# Substitutions in a minibinder against a plasmid stabilization system protein

The target is a plasmid stabilization system protein from Hyphomicrobiales, and the binder has 70 residues. All structures and effects on binding described here are computed, not measured.

Target sequence: MPYRVLFAEDAERDIEDLYRFIAGRDGTETAERILKEIETACADLEEFPARGNIPKELESIGLAEYRELHHKPWRMIYRIMGTDVVVYCVVDGRRDMQTFLERRLIR

Starting design: RSNVIAKYLGEEQVGGHNIEAITEDELLEREIARARRMIADGRVSDRERRIYRRELAALLALRAEVRRAA

Structure prediction before any mutation:
Amino acid sequence: MPYRVLFAEDAERDIEDLYRFIAGRDGTETAERILKEIETACADLEEFPARGNIPKELESIGLAEYRELHHKPWRMIYRIMGTDVVVYCVVDGRRDMQTFLERRLIR
Amino acid sequence: RSNVIAKYLGEEQVGGHNIEAITEDELLEREIARARRMIADGRVSDRERRIYRRELAALLALRAEVRRAA
Repeated sequence: MPYRVLFAEDAERDIEDLYRFIAGRDGTETAERILKEIETACADLEEFPARGNIPKELESIGLAEYRELHHKPWRMIYRIMGTDVVVYCVVDGRRDMQTFLERRLIR
Repeated sequence: RSNVIAKYLGEEQVGGHNIEAITEDELLEREIARARRMIADGRVSDRERRIYRRELAALLALRAEVRRAA
């Protein structure tokens, strides 16, 4: 069965923030192109949900269920949930990822 | 249910992909179900199982809070 790719609320906010940042700096056409590229990368998870690697920042603290896709400089963090793939974050990978992911993913 | 990214794309670029949102309540239930499966999985290590038990406890507490607020 094909997987369904879903965005968590925080990932939706990440997309909105990314759009506004790029549109404000580089214009709406550039922002739209980048978001389309991210959409295409995430949509591949419908057929290939396990293609992403385990982020080393999460593996080091025992959260080996998460996977990531890369679209430089952004990282898309997701987890396979039954027949769904849930994207939790779309983040700039140049930041302190360890602290960021602990705050976003650990209750 | 609208595509999460499509609302930011131009009309000519919309289509082909349908990446939907999951509500916080639906996500919570799926996270609980997954944590239960991992705890029961004989292939996970004792360390991993303890991590899932902590996650499950936190998720169940959150679910109880949400249900009281509703």

The binder's first helix rests V4, I5 and Y8 against a patch that includes target F7, I15 and L35. The following loop pairs its backbone with the target strand at V5 and F7. Helices 2 and 3 meet a more charged surface, where target E65, R79, D84 and R107 accompany M81 and Y88.

Substitutions always refer to the binder. Each mutant is built on and compared with the working design, the best sequence up to that point.

## 1. L9K, A21K and R30N

Our model estimates that L9K, A21K and R30N together greatly diminish binding. Originally, binder L9 lies against target E32 and K36, A21 against target E12, and R30 forms a salt bridge with target D84. The mutant cannot be placed reliably, so no single cause emerges, and the starting design stays.

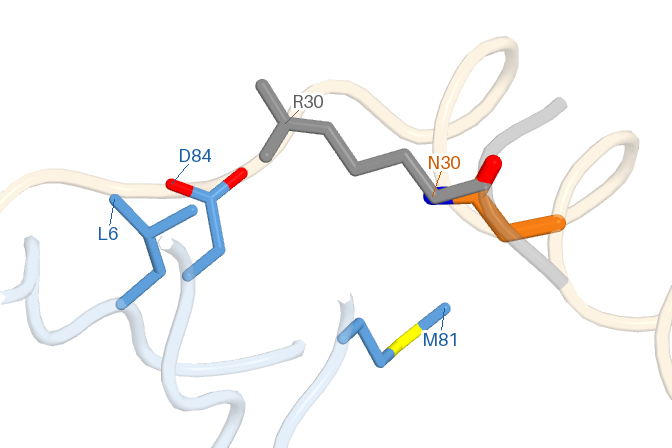
R30N near target L6, M81 and D84, with the old side chain gray, the new one orange and target residues blue. These views use one predicted model apiece and draw its polar contacts as dashes; a bond that most other predictions lack is treated as absent in the text.

## 2. L9H, E20M and Y52R

Taken together, L9H, E20M and Y52R appear binding-neutral in the prediction and are not kept. Binder H9 retains leucine's contacts and adds a hydrogen bond to target E39, while M20 preserves the backbone pairing. Binder R52 trades a hydrogen bond to target E65 for a salt bridge, but approaches the positive target R79. Gains and costs may cancel.

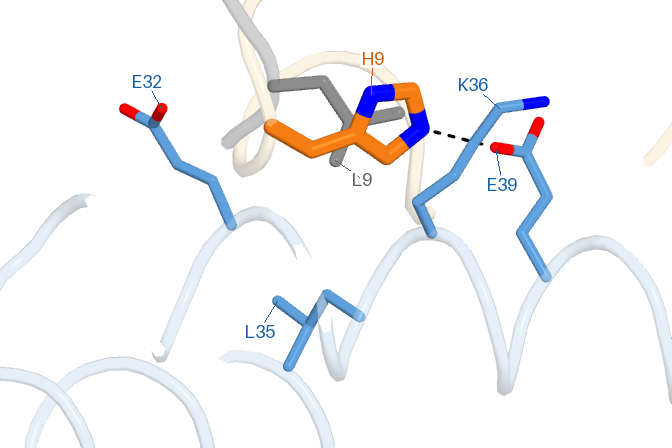
L9H beside target E32, L35, K36 and E39.

## 3. E24D

With E24D applied, binding is predicted to be enhanced. In helix 2, either acid sits against target E9 despite their shared charge, but D24 adds a backbone hydrogen bond to it. Binder E31 also settles against target Y88. The shorter side chain may permit a closer fit, and D24 joins the working design.

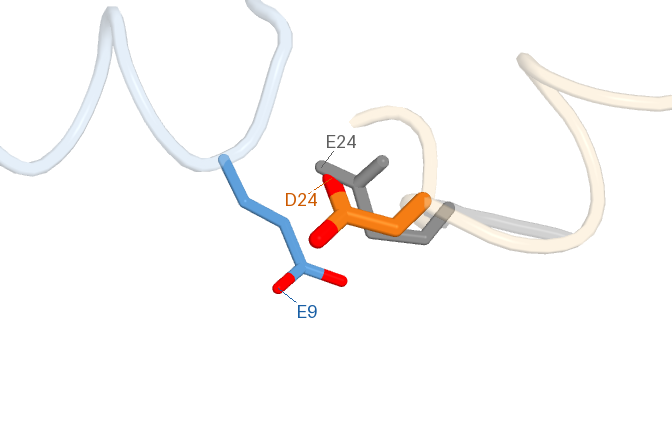
E24D next to target E9.

## 4. V4M

Our model estimates that V4M sharply diminishes binding. Methionine keeps valine's contacts with target F7 and E12 and extends to I15, while binder L9 loses target L35. The longer side chain may nudge helix 1 out of position, so V4 stays.

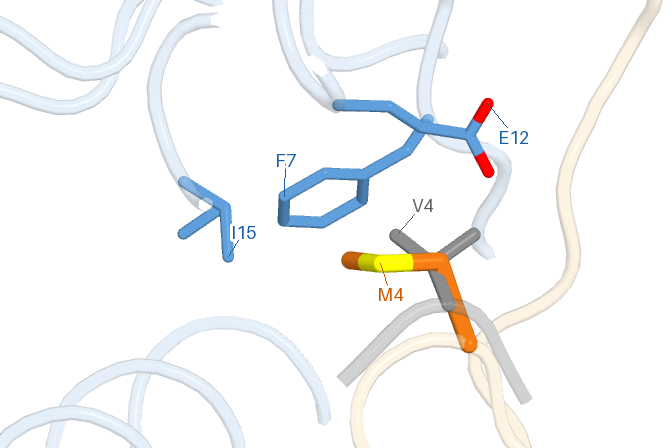
V4M among target F7, E12 and I15.

## 5. I51L

Taken on its own, I51L appears to leave predicted binding about the same. In helix 3, isoleucine rests on target G62, whereas leucine only grazes it, and binder E31 loses its packing against target Y88. These changes seem to cost little, but I51 stays.

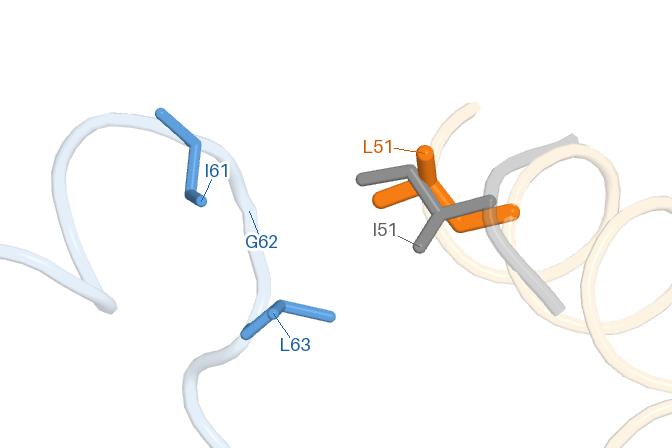
I51L near target I61, G62 and L63.

## 6. E31A, E55R and L62K

With E31A, E55R and L62K applied, binding is expected to be greatly reduced. In the working design, binder E31 forms salt bridges with target R79 and R107 and hydrogen-bonds to Y88. Binder E55 also pairs with target R79, and L62 skims target R107. The mutant finds no dependable placement, plausibly because it removes acids and adds positive charge opposite arginines. It is dropped.

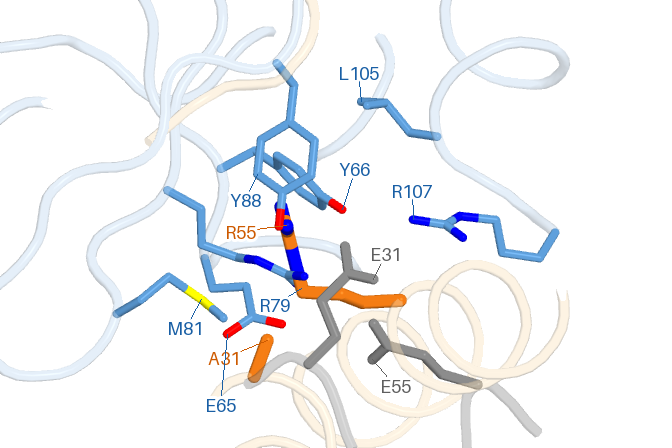
E31A and E55R overlaid on the earlier design's pose, near target E65, R79, Y88 and R107.

## 7. H17K

Our model estimates that H17K greatly weakens binding. The loop histidine lies against target E39 and A43, while the lysine mutant has no trustworthy docked position. A flexible amine may be a poor replacement for the ring, even beside an acid, but the contacts do not explain so large a loss. H17 stays.

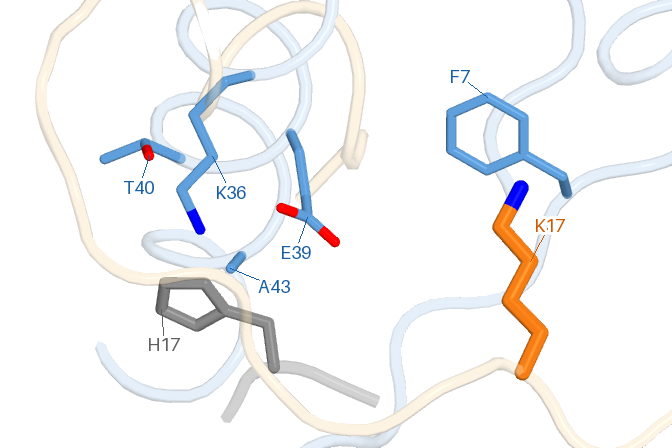
H17K overlaid on the earlier design's pose, near target K36, E39, T40 and A43.

## 8. R34H

Taken on its own, R34H appears to favor binding in the model. In helix 2, arginine forms a salt bridge with target E65 and a hydrogen bond to the I80 backbone, but sits near the like-charged target R79. Histidine hydrogen-bonds to target E65 and retains contact with M81. Relief of repulsion may outweigh what is lost, including binder I51's contact with target G62. H34 is carried forward.

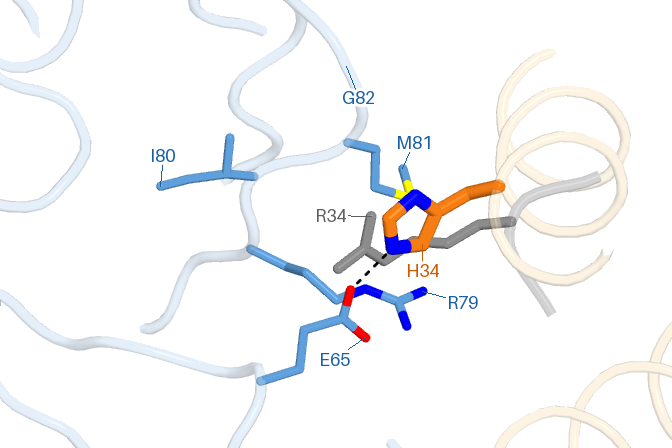
R34H with target E65, R79, I80, M81 and G82.

## 9. N3E, L27F and E31W

With N3E, L27F and E31W applied, predicted binding falls steeply. Beforehand, binder N3 hydrogen-bonds to target E39, L27 fits against target V86 and Y88, and E31 pairs with target R79 and R107. The mutant's placement is uncertain. Charge repulsion, crowding and lost salt bridges are all possible causes, and none of the substitutions is kept.

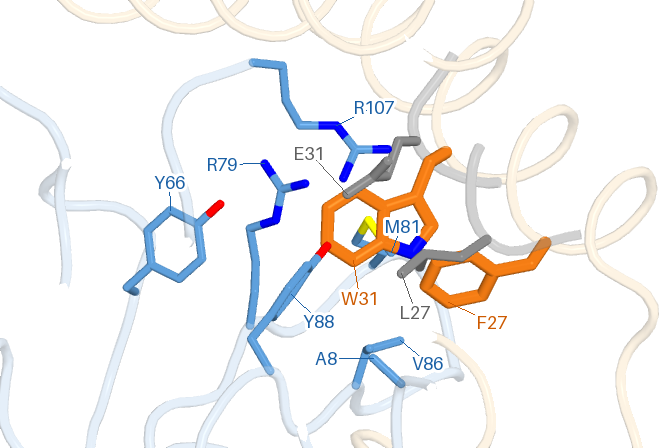
E31W and L27F overlaid on the earlier design's pose, near target R79, V86, Y88 and R107.

## 10. E20I

Our model estimates that E20I leaves binding essentially unchanged. Either residue hydrogen-bonds to target V5 and F7 through backbone atoms, which probably explains why this loop position accepts isoleucine as well as the earlier methionine. E20 stays.

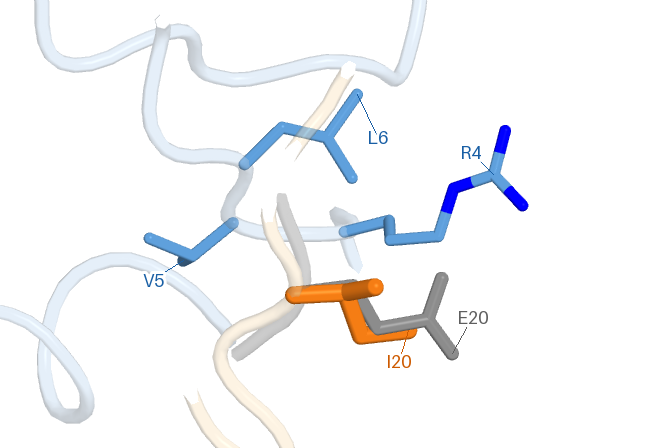
E20I alongside target R4, V5 and L6.

## 11. I5F

Taken on its own, I5F is predicted to favor binding. Phenylalanine keeps isoleucine's contacts with target F7, I15, L35 and E39 and also reaches I38. Binder Q13 gains a backbone hydrogen bond to target K36. The ring probably fills the hydrophobic pocket beneath helix 1 more completely, and F5 enters the working design.

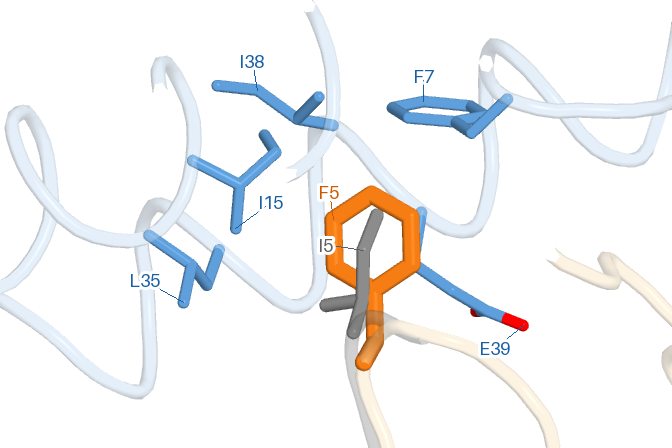
I5F among target F7, I15, L35, I38 and E39.

## 12. E31N

With E31N applied, modelled binding is greatly reduced. Asparagine hydrogen-bonds to target R79 and Y88, but gives up glutamate's salt bridges to R79 and R107 and its packing against M81 and Y88. Contacts elsewhere shift both ways, with binder H17 gaining target E46 and binder N3 losing target E39. The site seems to need glutamate's charge and reach, so E31 stays.

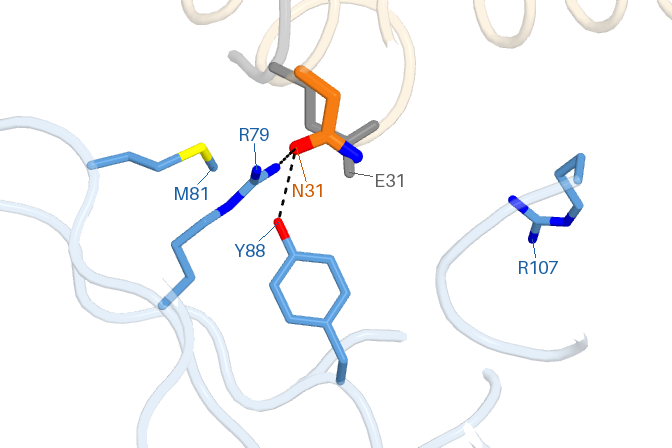
E31N facing target R79, M81, Y88 and R107.

## 13. I51M

Our model estimates that I51M makes little difference to binding. Both side chains only brush target G62. Together with the leucine result, this suggests a peripheral position, and the working design is unchanged.

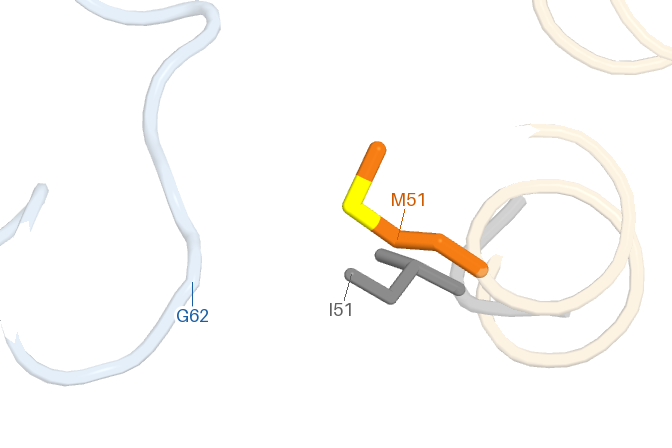
I51M near target G62.

## 14. F5Y, H17Y and H34F

Taken together, F5Y, H17Y and H34F appear to disfavor binding in the prediction. Binder Y5 no longer reaches target I38, and Y17 loses histidine's hold on target E39 and A43. Binder F34 keeps target M81 but cannot hydrogen-bond to E65. Any of these losses could contribute, and the mutant is set aside.

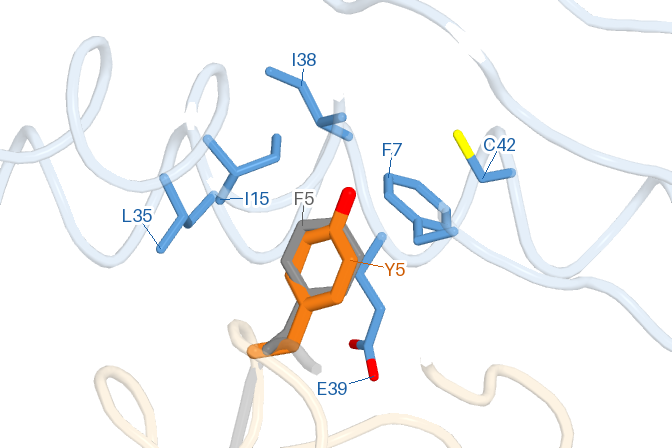
F5Y surrounded by target F7, I15, L35, I38, E39 and C42.

## 15. R30N, H34M and E55W

With R30N, H34M and E55W applied, binding is expected to be much weaker. Binder N30 loses the salt bridge to target D84, and W55 loses the one to target R79, leaving each with only glancing contact. Binder M34 leans on target R79 in place of E65 and M81. Helix 1 contacts also shift, so blame cannot be apportioned. Nothing is kept.

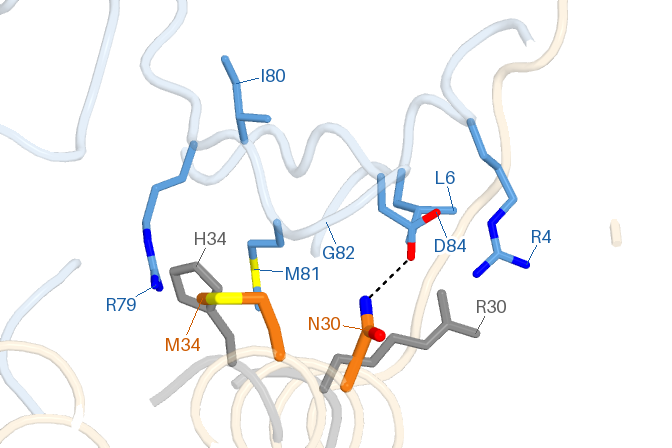
H34M and R30N near target R4, R79, M81 and D84.

## 16. A21G

Our model estimates that A21G greatly diminishes binding. Both residues make only faint contact with target F7 and E12, which does not explain the drop. Farther away, binder N3, V4 and Y8 lose contacts as others form, including salt bridges from binder R1 and K7. Glycine may loosen the loop that helps position helix 1, so A21 stays.

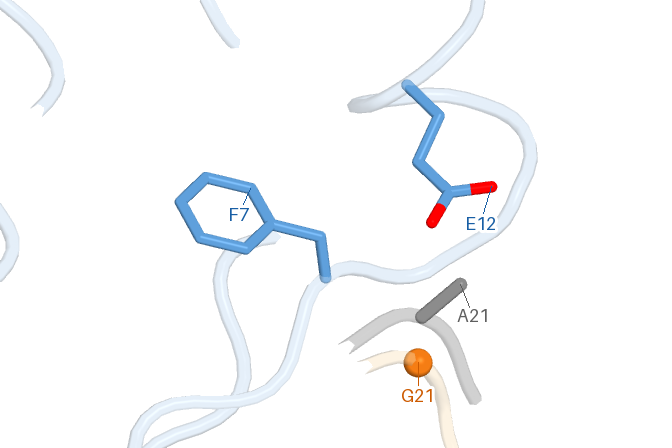
A21G beside target F7 and E12.

## 17. L9F

Taken on its own, L9F appears binding-neutral in the model. The ring keeps target L35 and K36 and exchanges E32 for E39, while binder I19 loses target E39 and binder E20 loses its backbone bond to target V5. Extra bulk here seems merely to redistribute contacts, and L9 stays.

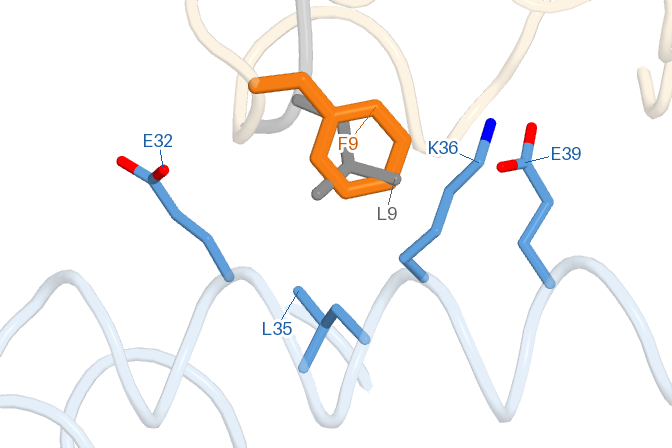
L9F against target E32, L35, K36 and E39.

## 18. Y8V, I19R and R30I

With Y8V, I19R and R30I applied, predicted binding is enhanced. In the loop, R19 retains most of isoleucine's packing and adds salt bridges to target E39 and E46. It also gains a backbone bond to target V5 as binder E20 loses its own. Binder V8 gives up target I15, which binder V4 now reaches. Binder I30 exchanges the target D84 salt bridge for contact with M81, and binder E31 loses its bridge to target R79. The new charge pairs may drive the gain, but no mutant isolates them. All three substitutions are kept.

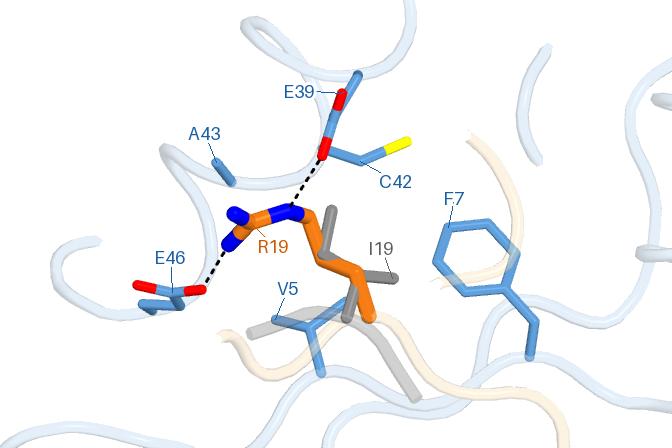
I19R with target V5, F7, E39, C42, A43 and E46.

## What the target wants from a binder

The best design carries I5F, Y8V, I19R, E24D, R30I and R34H, and its predicted binding is far better than that of the start.

Final design: RSNVFAKVLGEEQVGGHNREAITDDELLEIEIAHARRMIADGRVSDRERRIYRRELAALLALRAEVRRAA

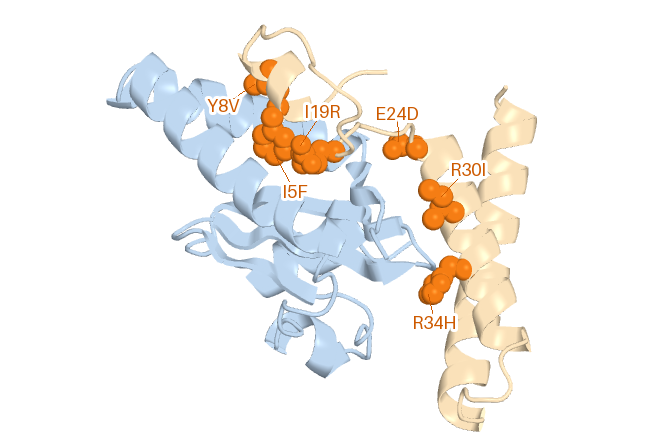
The final complex, with the target pale blue, the binder pale orange and side chains that differ from the start as orange spheres.

On helix 1, the predictions favor hydrophobic side chains sized to their sites. Phenylalanine at binder position 5 reaches target I38, while position 4 prefers compact valine to methionine. In the loop, they favor backbone pairing with target V5 and F7, histidine at 17 and alanine at 21. Arginine at 19 suits target E39 and E46, although it is tested only in combination.

On helix 2, they favor aspartate at 24, glutamate at 31 facing target R107 and Y88, and histidine at 34, which can bond to target E65 without bringing arginine's charge near R79. Binder L27 and E55 are reasonable to retain, though their individual contributions are untested. Positions 20 and 51 tolerate the replacements tried, position 9 accepts phenylalanine, and the best design does without a salt bridge at 30.

The clearest things to avoid, according to the predictions, are methionine at binder position 4, lysine at 17, glycine at 21 and loss of the glutamate at 31.